Student: The target is ribosomal RNA large subunit methyltransferase H from Aeromonadales: MKILVIAVGTKMPSWVNEGINEYVKRMPAHIKLVFKEIEADKRGGRDSEERSMQREGRDIIAAIPKKSLVIALDEHGKEHTSMELAKKIASWQSCSMDITLLIGGPNGLSAECKAMAQELWSLSKLTLPHPLVRVFLAETIYRAWSIDAGLPYHRE

The starting minibinder is: MSKAERRELIRNLMELLRLIHAVRDTPGYPEESLRKIEAKAEEAKEKYKESDDPFAATLIELVELTKKKLEEHRKANQ

Tutor: Every structure and binding outcome here is a computed prediction rather than a measurement.

Student: Does the candidate with binder replacements I20L and Y48D hold the target more firmly than the starting design?

Tutor: Yes, far more firmly in the prediction, so it becomes the incumbent, the design we build on. I20, in helix 1, has no stable contact, whereas L20 nestles against target L128, L132 and F136 as the pose shifts. Leucine's shape may suit that hydrophobic patch, though Y48D, contact-free before and after, could also contribute.

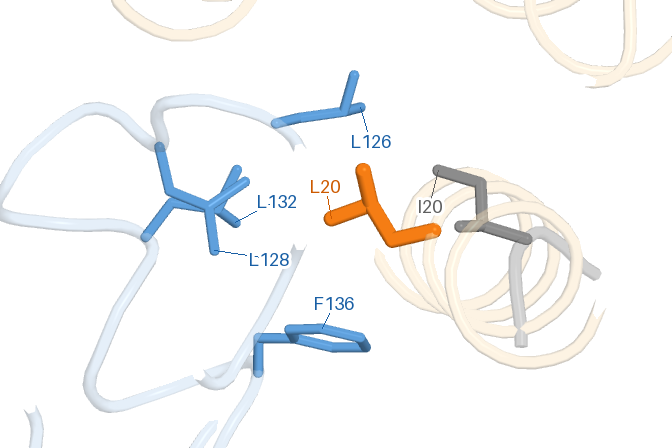
I20L beside target L126, L128, L132 and F136, with the old side chain gray, the new orange and target residues blue. Each close-up shows one of several predicted models, with close polar atoms joined by dashes; the text counts only contacts that most of the models share.

Student: Is H21S with L34A worth synthesizing for tighter binding?

Tutor: Probably not; predicted binding is about the same, and the incumbent stays. Serine keeps histidine's hydrogen bond to target R143 and trades target S82 for E139, so it seems adequate for this polar patch. L34A gives up contact with target L126.

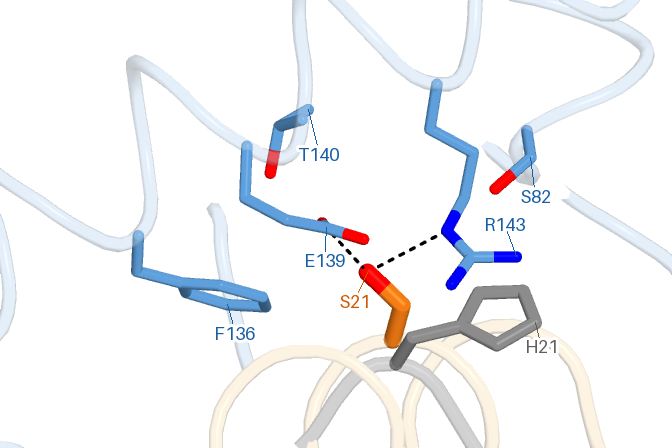
H21S with target S82, F136, E139, T140 and R143.

Student: Does L16V with K69A weaken or strengthen binding?

Tutor: It greatly weakens predicted binding. L16 rests against target L132, which the shorter valine no longer reaches. K69 only grazes target K125 and T127, so the lost hydrophobic contact is the likelier cause.

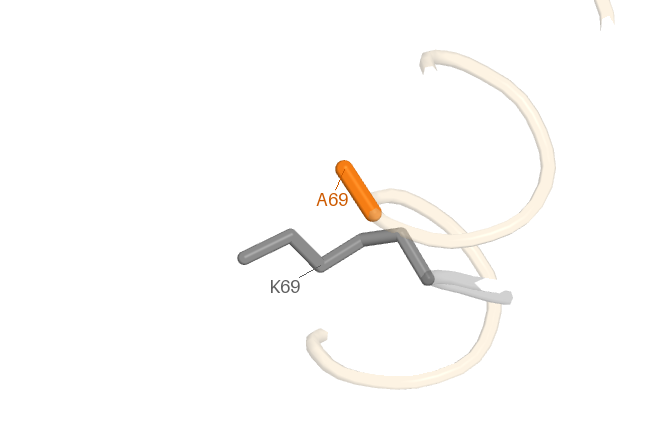
K69A, with the old binder overlaid on the new pose and no target residue near enough to draw.

Student: Do L17A and K45V give a firmer hold than the incumbent's?

Tutor: No, a far weaker one is predicted. L17 lies against target Y23, V135, F136 and E139, while K45 has no lasting partner. The candidate cannot be placed reliably, so there are no new contacts to interpret.

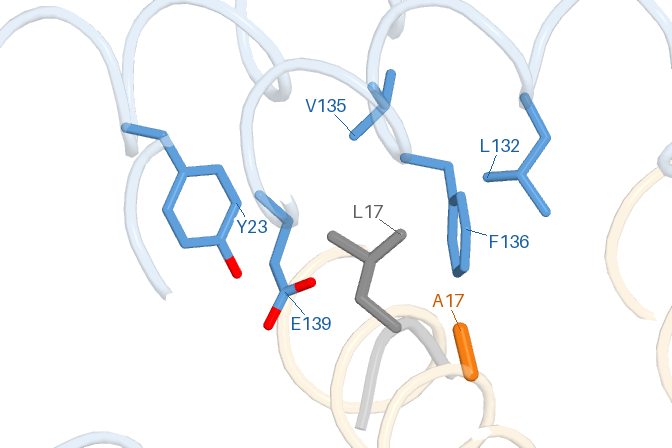
L17A with target Y23, L132, V135, F136 and E139.

Student: Is H21S with A57K worth making?

Tutor: Likely yes; predicted binding improves, and both replacements enter the incumbent. S21 again hydrogen-bonds to target E139 and R143, and binder I10 and M14 gain contacts with target W15 and E22, respectively. Position 57 stays off the target, so the contacts don't clearly explain why this pairing does better than H21S with L34A.

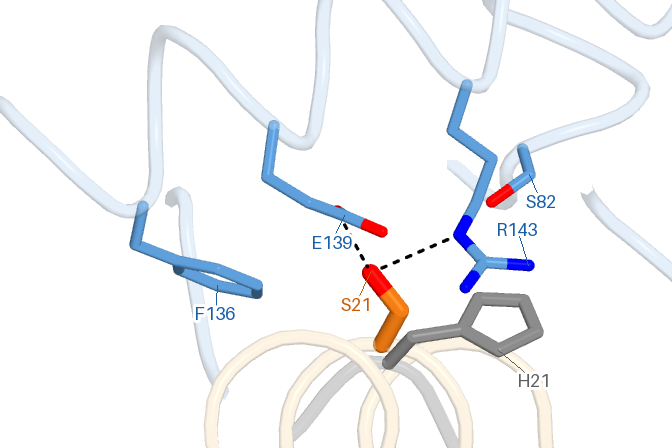
H21S with target S82, F136, E139 and R143.

Student: Do L9R, L17A and K45V strengthen binding or weaken it?

Tutor: They weaken it sharply in the model. Arginine loses L9's contact with target W15, and A17 retains only target F136 from leucine's partners. V45 finds no partner. Thinner hydrophobic packing along helix 1 is a plausible cause.

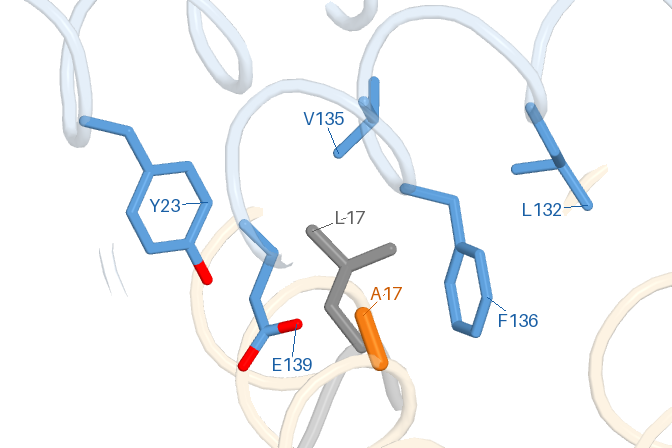
L17A with target Y23, L132, V135, F136 and E139.

Student: I'm curious whether L34A with K45V leaves the target more firmly bound.

Tutor: No, much less firmly, as modelled. Alanine loses L34's contact with target L126, and V45 adds none. Binder L9, L13 and L16 also lose hydrophobic contacts. Similar losses accompany L34A with H21S at little cost, so they aren't a full explanation.

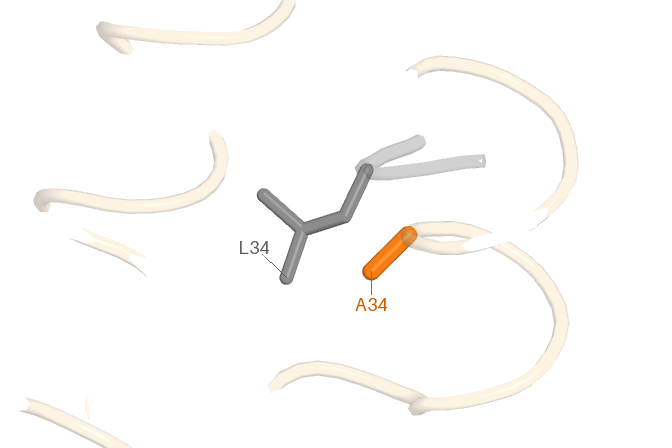
L34A, with the old binder overlaid on the new pose and no target residue within drawing range.

Student: Would G28D with T66L be worth synthesizing?

Tutor: No, it is predicted to bind worse. The backbone of G28, in a binder loop, hydrogen-bonds to target K125, and D28 doesn't, perhaps because that loop shape needs glycine's flexibility. T66L also removes a faint contact with target L126.

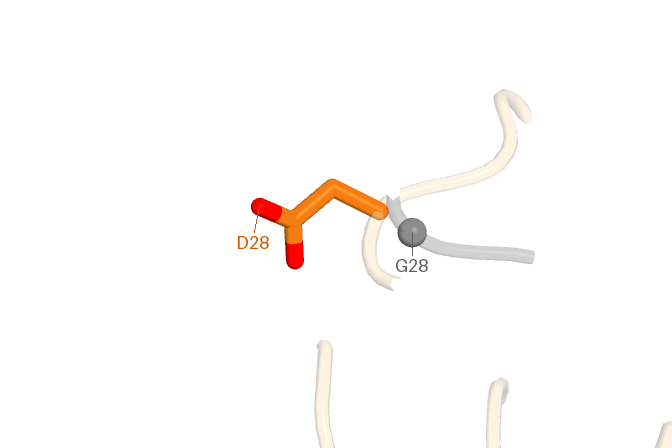
G28D, with the old binder overlaid on the new pose and no target residue close enough to show.

Student: Which way do L17A, A44V and K45V move binding?

Tutor: They weaken it in the prediction. A17 keeps only target E139, and neither valine engages the target. Binder L16 also loses target L132, so the packing removed seems to go largely unreplaced.

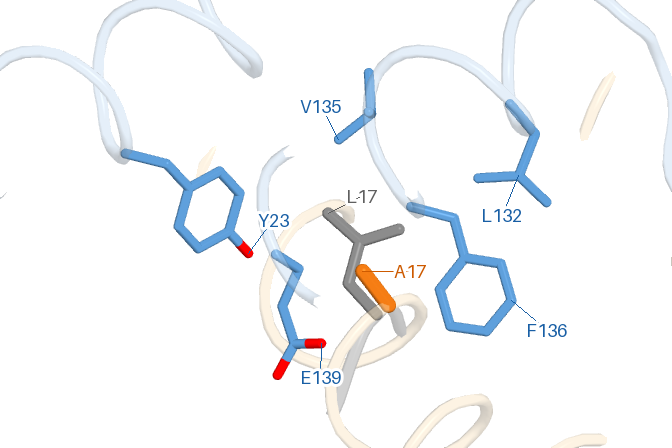
L17A with target Y23, L132, V135, F136 and E139.

Student: Is the target held more firmly with L20I, S21H and K69H?

Tutor: No, the computed hold is far weaker. I20 touches target L126 and F136 but loses L128 and L132. H21 hydrogen-bonds to target E139 and T140, and H69 meets target L126, yet these evidently don't compensate. That fits a preference for leucine at binder position 20 without isolating it.

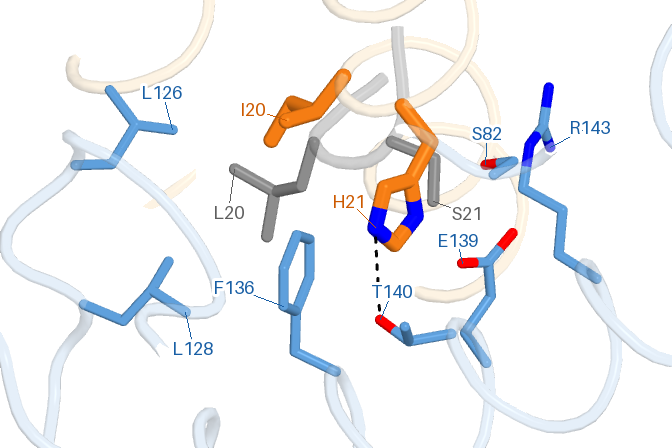
S21H and L20I with target S82, L126, L128, F136, E139, T140 and R143.

Student: For tighter binding, should I make L20K with P27V?

Tutor: No, it is expected to bind far worse. Lysine still reaches target L128 and F136 but exchanges L132 for L126, and placing a charge among those hydrophobic side chains is probably costly. P27V removes only a glancing contact with target K125.

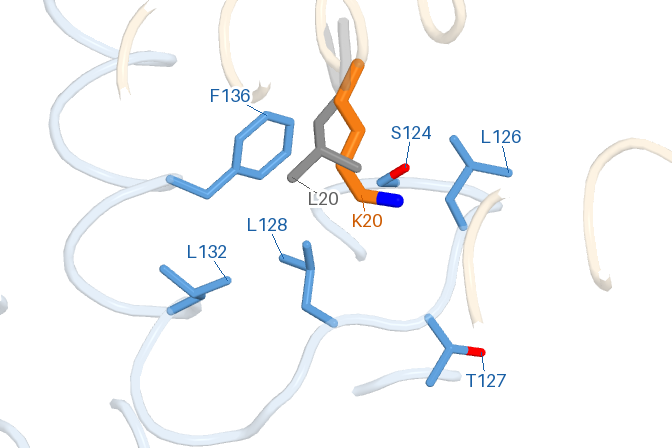
L20K with target S124, L126, T127, L128, L132 and F136.

Student: Do P54Y and L65Y weaken or strengthen binding?

Tutor: They weaken modelled binding greatly. In helix 3, Y54 loses proline's contact with target P13. Y65 keeps target T127 and P129, adding L128 and a hydrogen bond to the T127 backbone. However, binder L9, L13 and L16 lose contacts, suggesting that the added bulk unsettles helix 1.

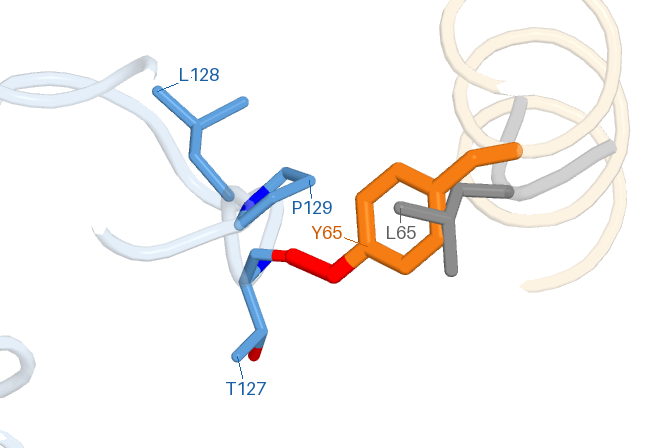
L65Y with target T127, L128 and P129, the old binder overlaid on the new pose.

Student: Do M14R, L20Q and D25N give a firmer grip than the incumbent's?

Tutor: No, the predicted grip is far weaker, and the pose differs. Binder position 14 leaves target E22 and Y23 to form a salt bridge with E139, close to the like charge of target R143. Q20 merely brushes target K125 and L126, and N25 loses aspartate's hydrogen bonds to target S82. The salt bridge apparently cannot replace those anchors.

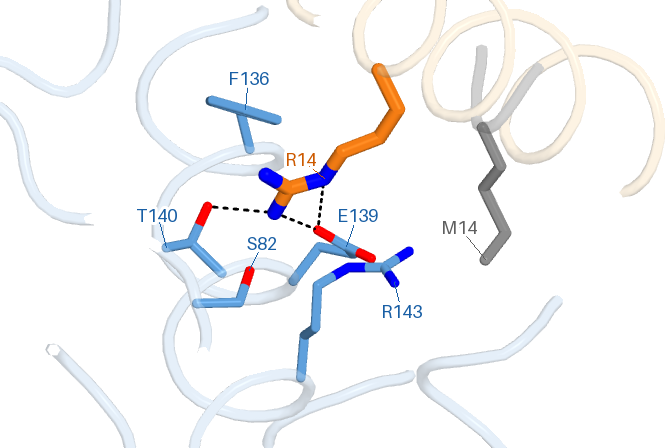
M14R with target S82, F136, E139, T140 and R143, the old binder overlaid on the new pose.

Student: Is the candidate with L17A, Y29F and K45V worth synthesizing?

Tutor: Likely yes; it is predicted to bind better and becomes the incumbent. A17 touches only target E139, and F29 loses tyrosine's contacts with target K125 and L126. But V45, in helix 2, now sits against target P129, P131 and L132, a nonpolar surface suited to valine. L17A and K45V fare poorly in earlier candidates, so Y29F appears to enable the combination, perhaps by letting helix 2 settle differently.

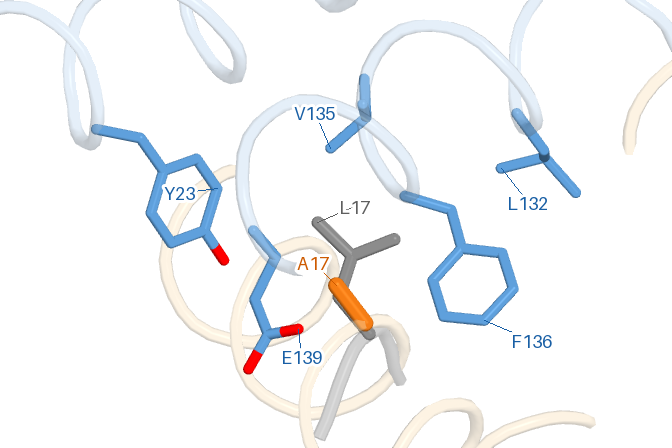
L17A with target Y23, L132, V135, F136 and E139.

Student: Does M14A with R24M strengthen or weaken binding?

Tutor: It weakens predicted binding severely and changes the pose. A14 keeps target Y23 but loses E22. R24 hydrogen-bonds to target S82, T140 and the L123 backbone. Methionine cannot donate those bonds and instead lies against target K125 and L126. Either loss could matter.

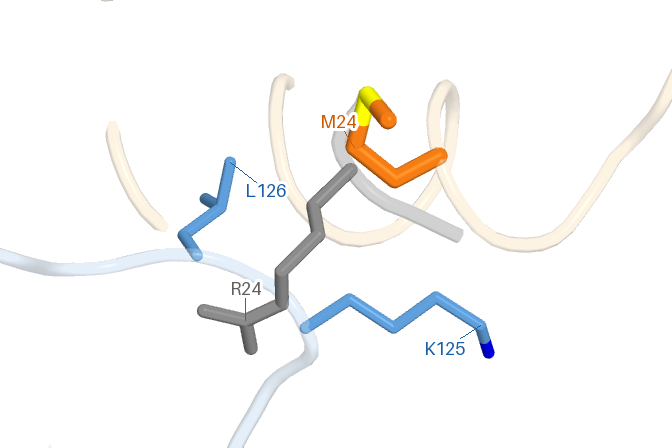
R24M with target K125 and L126, the old binder overlaid on the new pose.

Student: Do A17L, V45K and D48Y leave the target more firmly bound?

Tutor: No, far less firmly in the prediction. The pose shifts, and L17 touches target F136 instead of E139. K45 loses target P129, P131 and L132, while Y48 loses aspartate's contacts with target P13 and W15, including a hydrogen bond to W15. Restoring these starting residues seems to undo helix 2's hold.

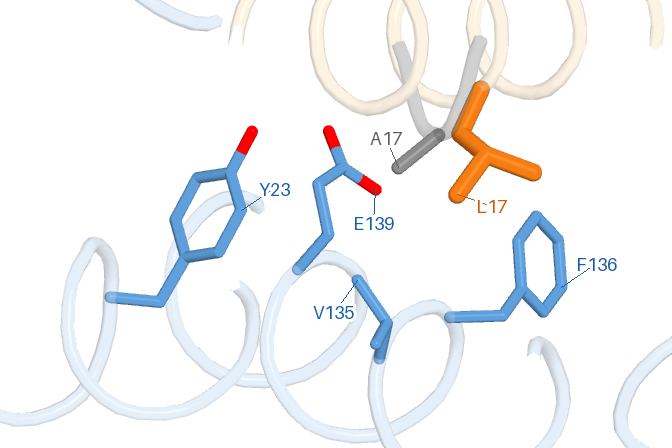
A17L with target Y23, V135, F136 and E139.

Student: Which design is best overall?

Tutor: The incumbent carrying L17A, I20L, H21S, Y29F, K45V, Y48D and A57K, predicted to bind far better than the start: MSKAERRELIRNLMELARLLSAVRDTPGFPEESLRKIEAKAEEAVEKDKESDDPFAKTLIELVELTKKKLEEHRKANQ

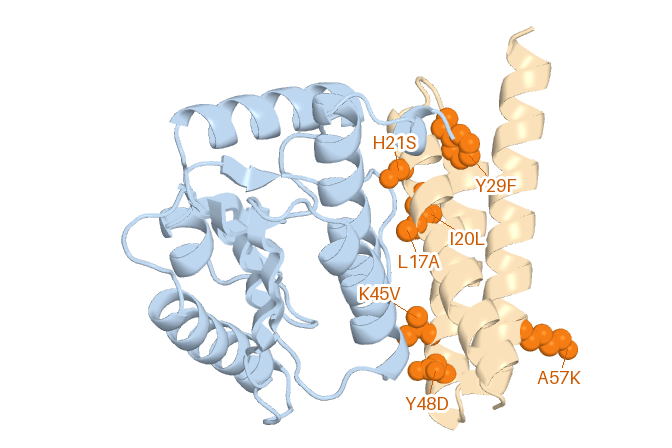
The final complex, with the target pale blue, the binder pale orange and side chains that differ from the start as orange spheres.

Student: What does this target want from a binder?

Tutor: The predictions favor a hydrophobic face on helix 1: binder L9, I10 and L13 around target W15, M14 against target E22 and Y23, L16 on target L132, and L20 on target L128 and F136. Beside it they favor hydrogen-bonding side chains, with S21 reaching target E139, R24 reaching target S82 and T140, and D25 reaching target S82.

On helix 2, they favor nonpolar L34 by target L126, V45 by target P129 and P131, and polar D48 at target W15. Small A17 with V45 pays off only alongside F29 among these candidates.

Because the replacements come in groups, individual blame remains an inference. Still, the predictions argue against charged or polar residues at binder positions 9 and 20, shortening M14 or L16, replacing G28, removing R24's hydrogen bonds, and putting bulky aromatics at 54 and 65.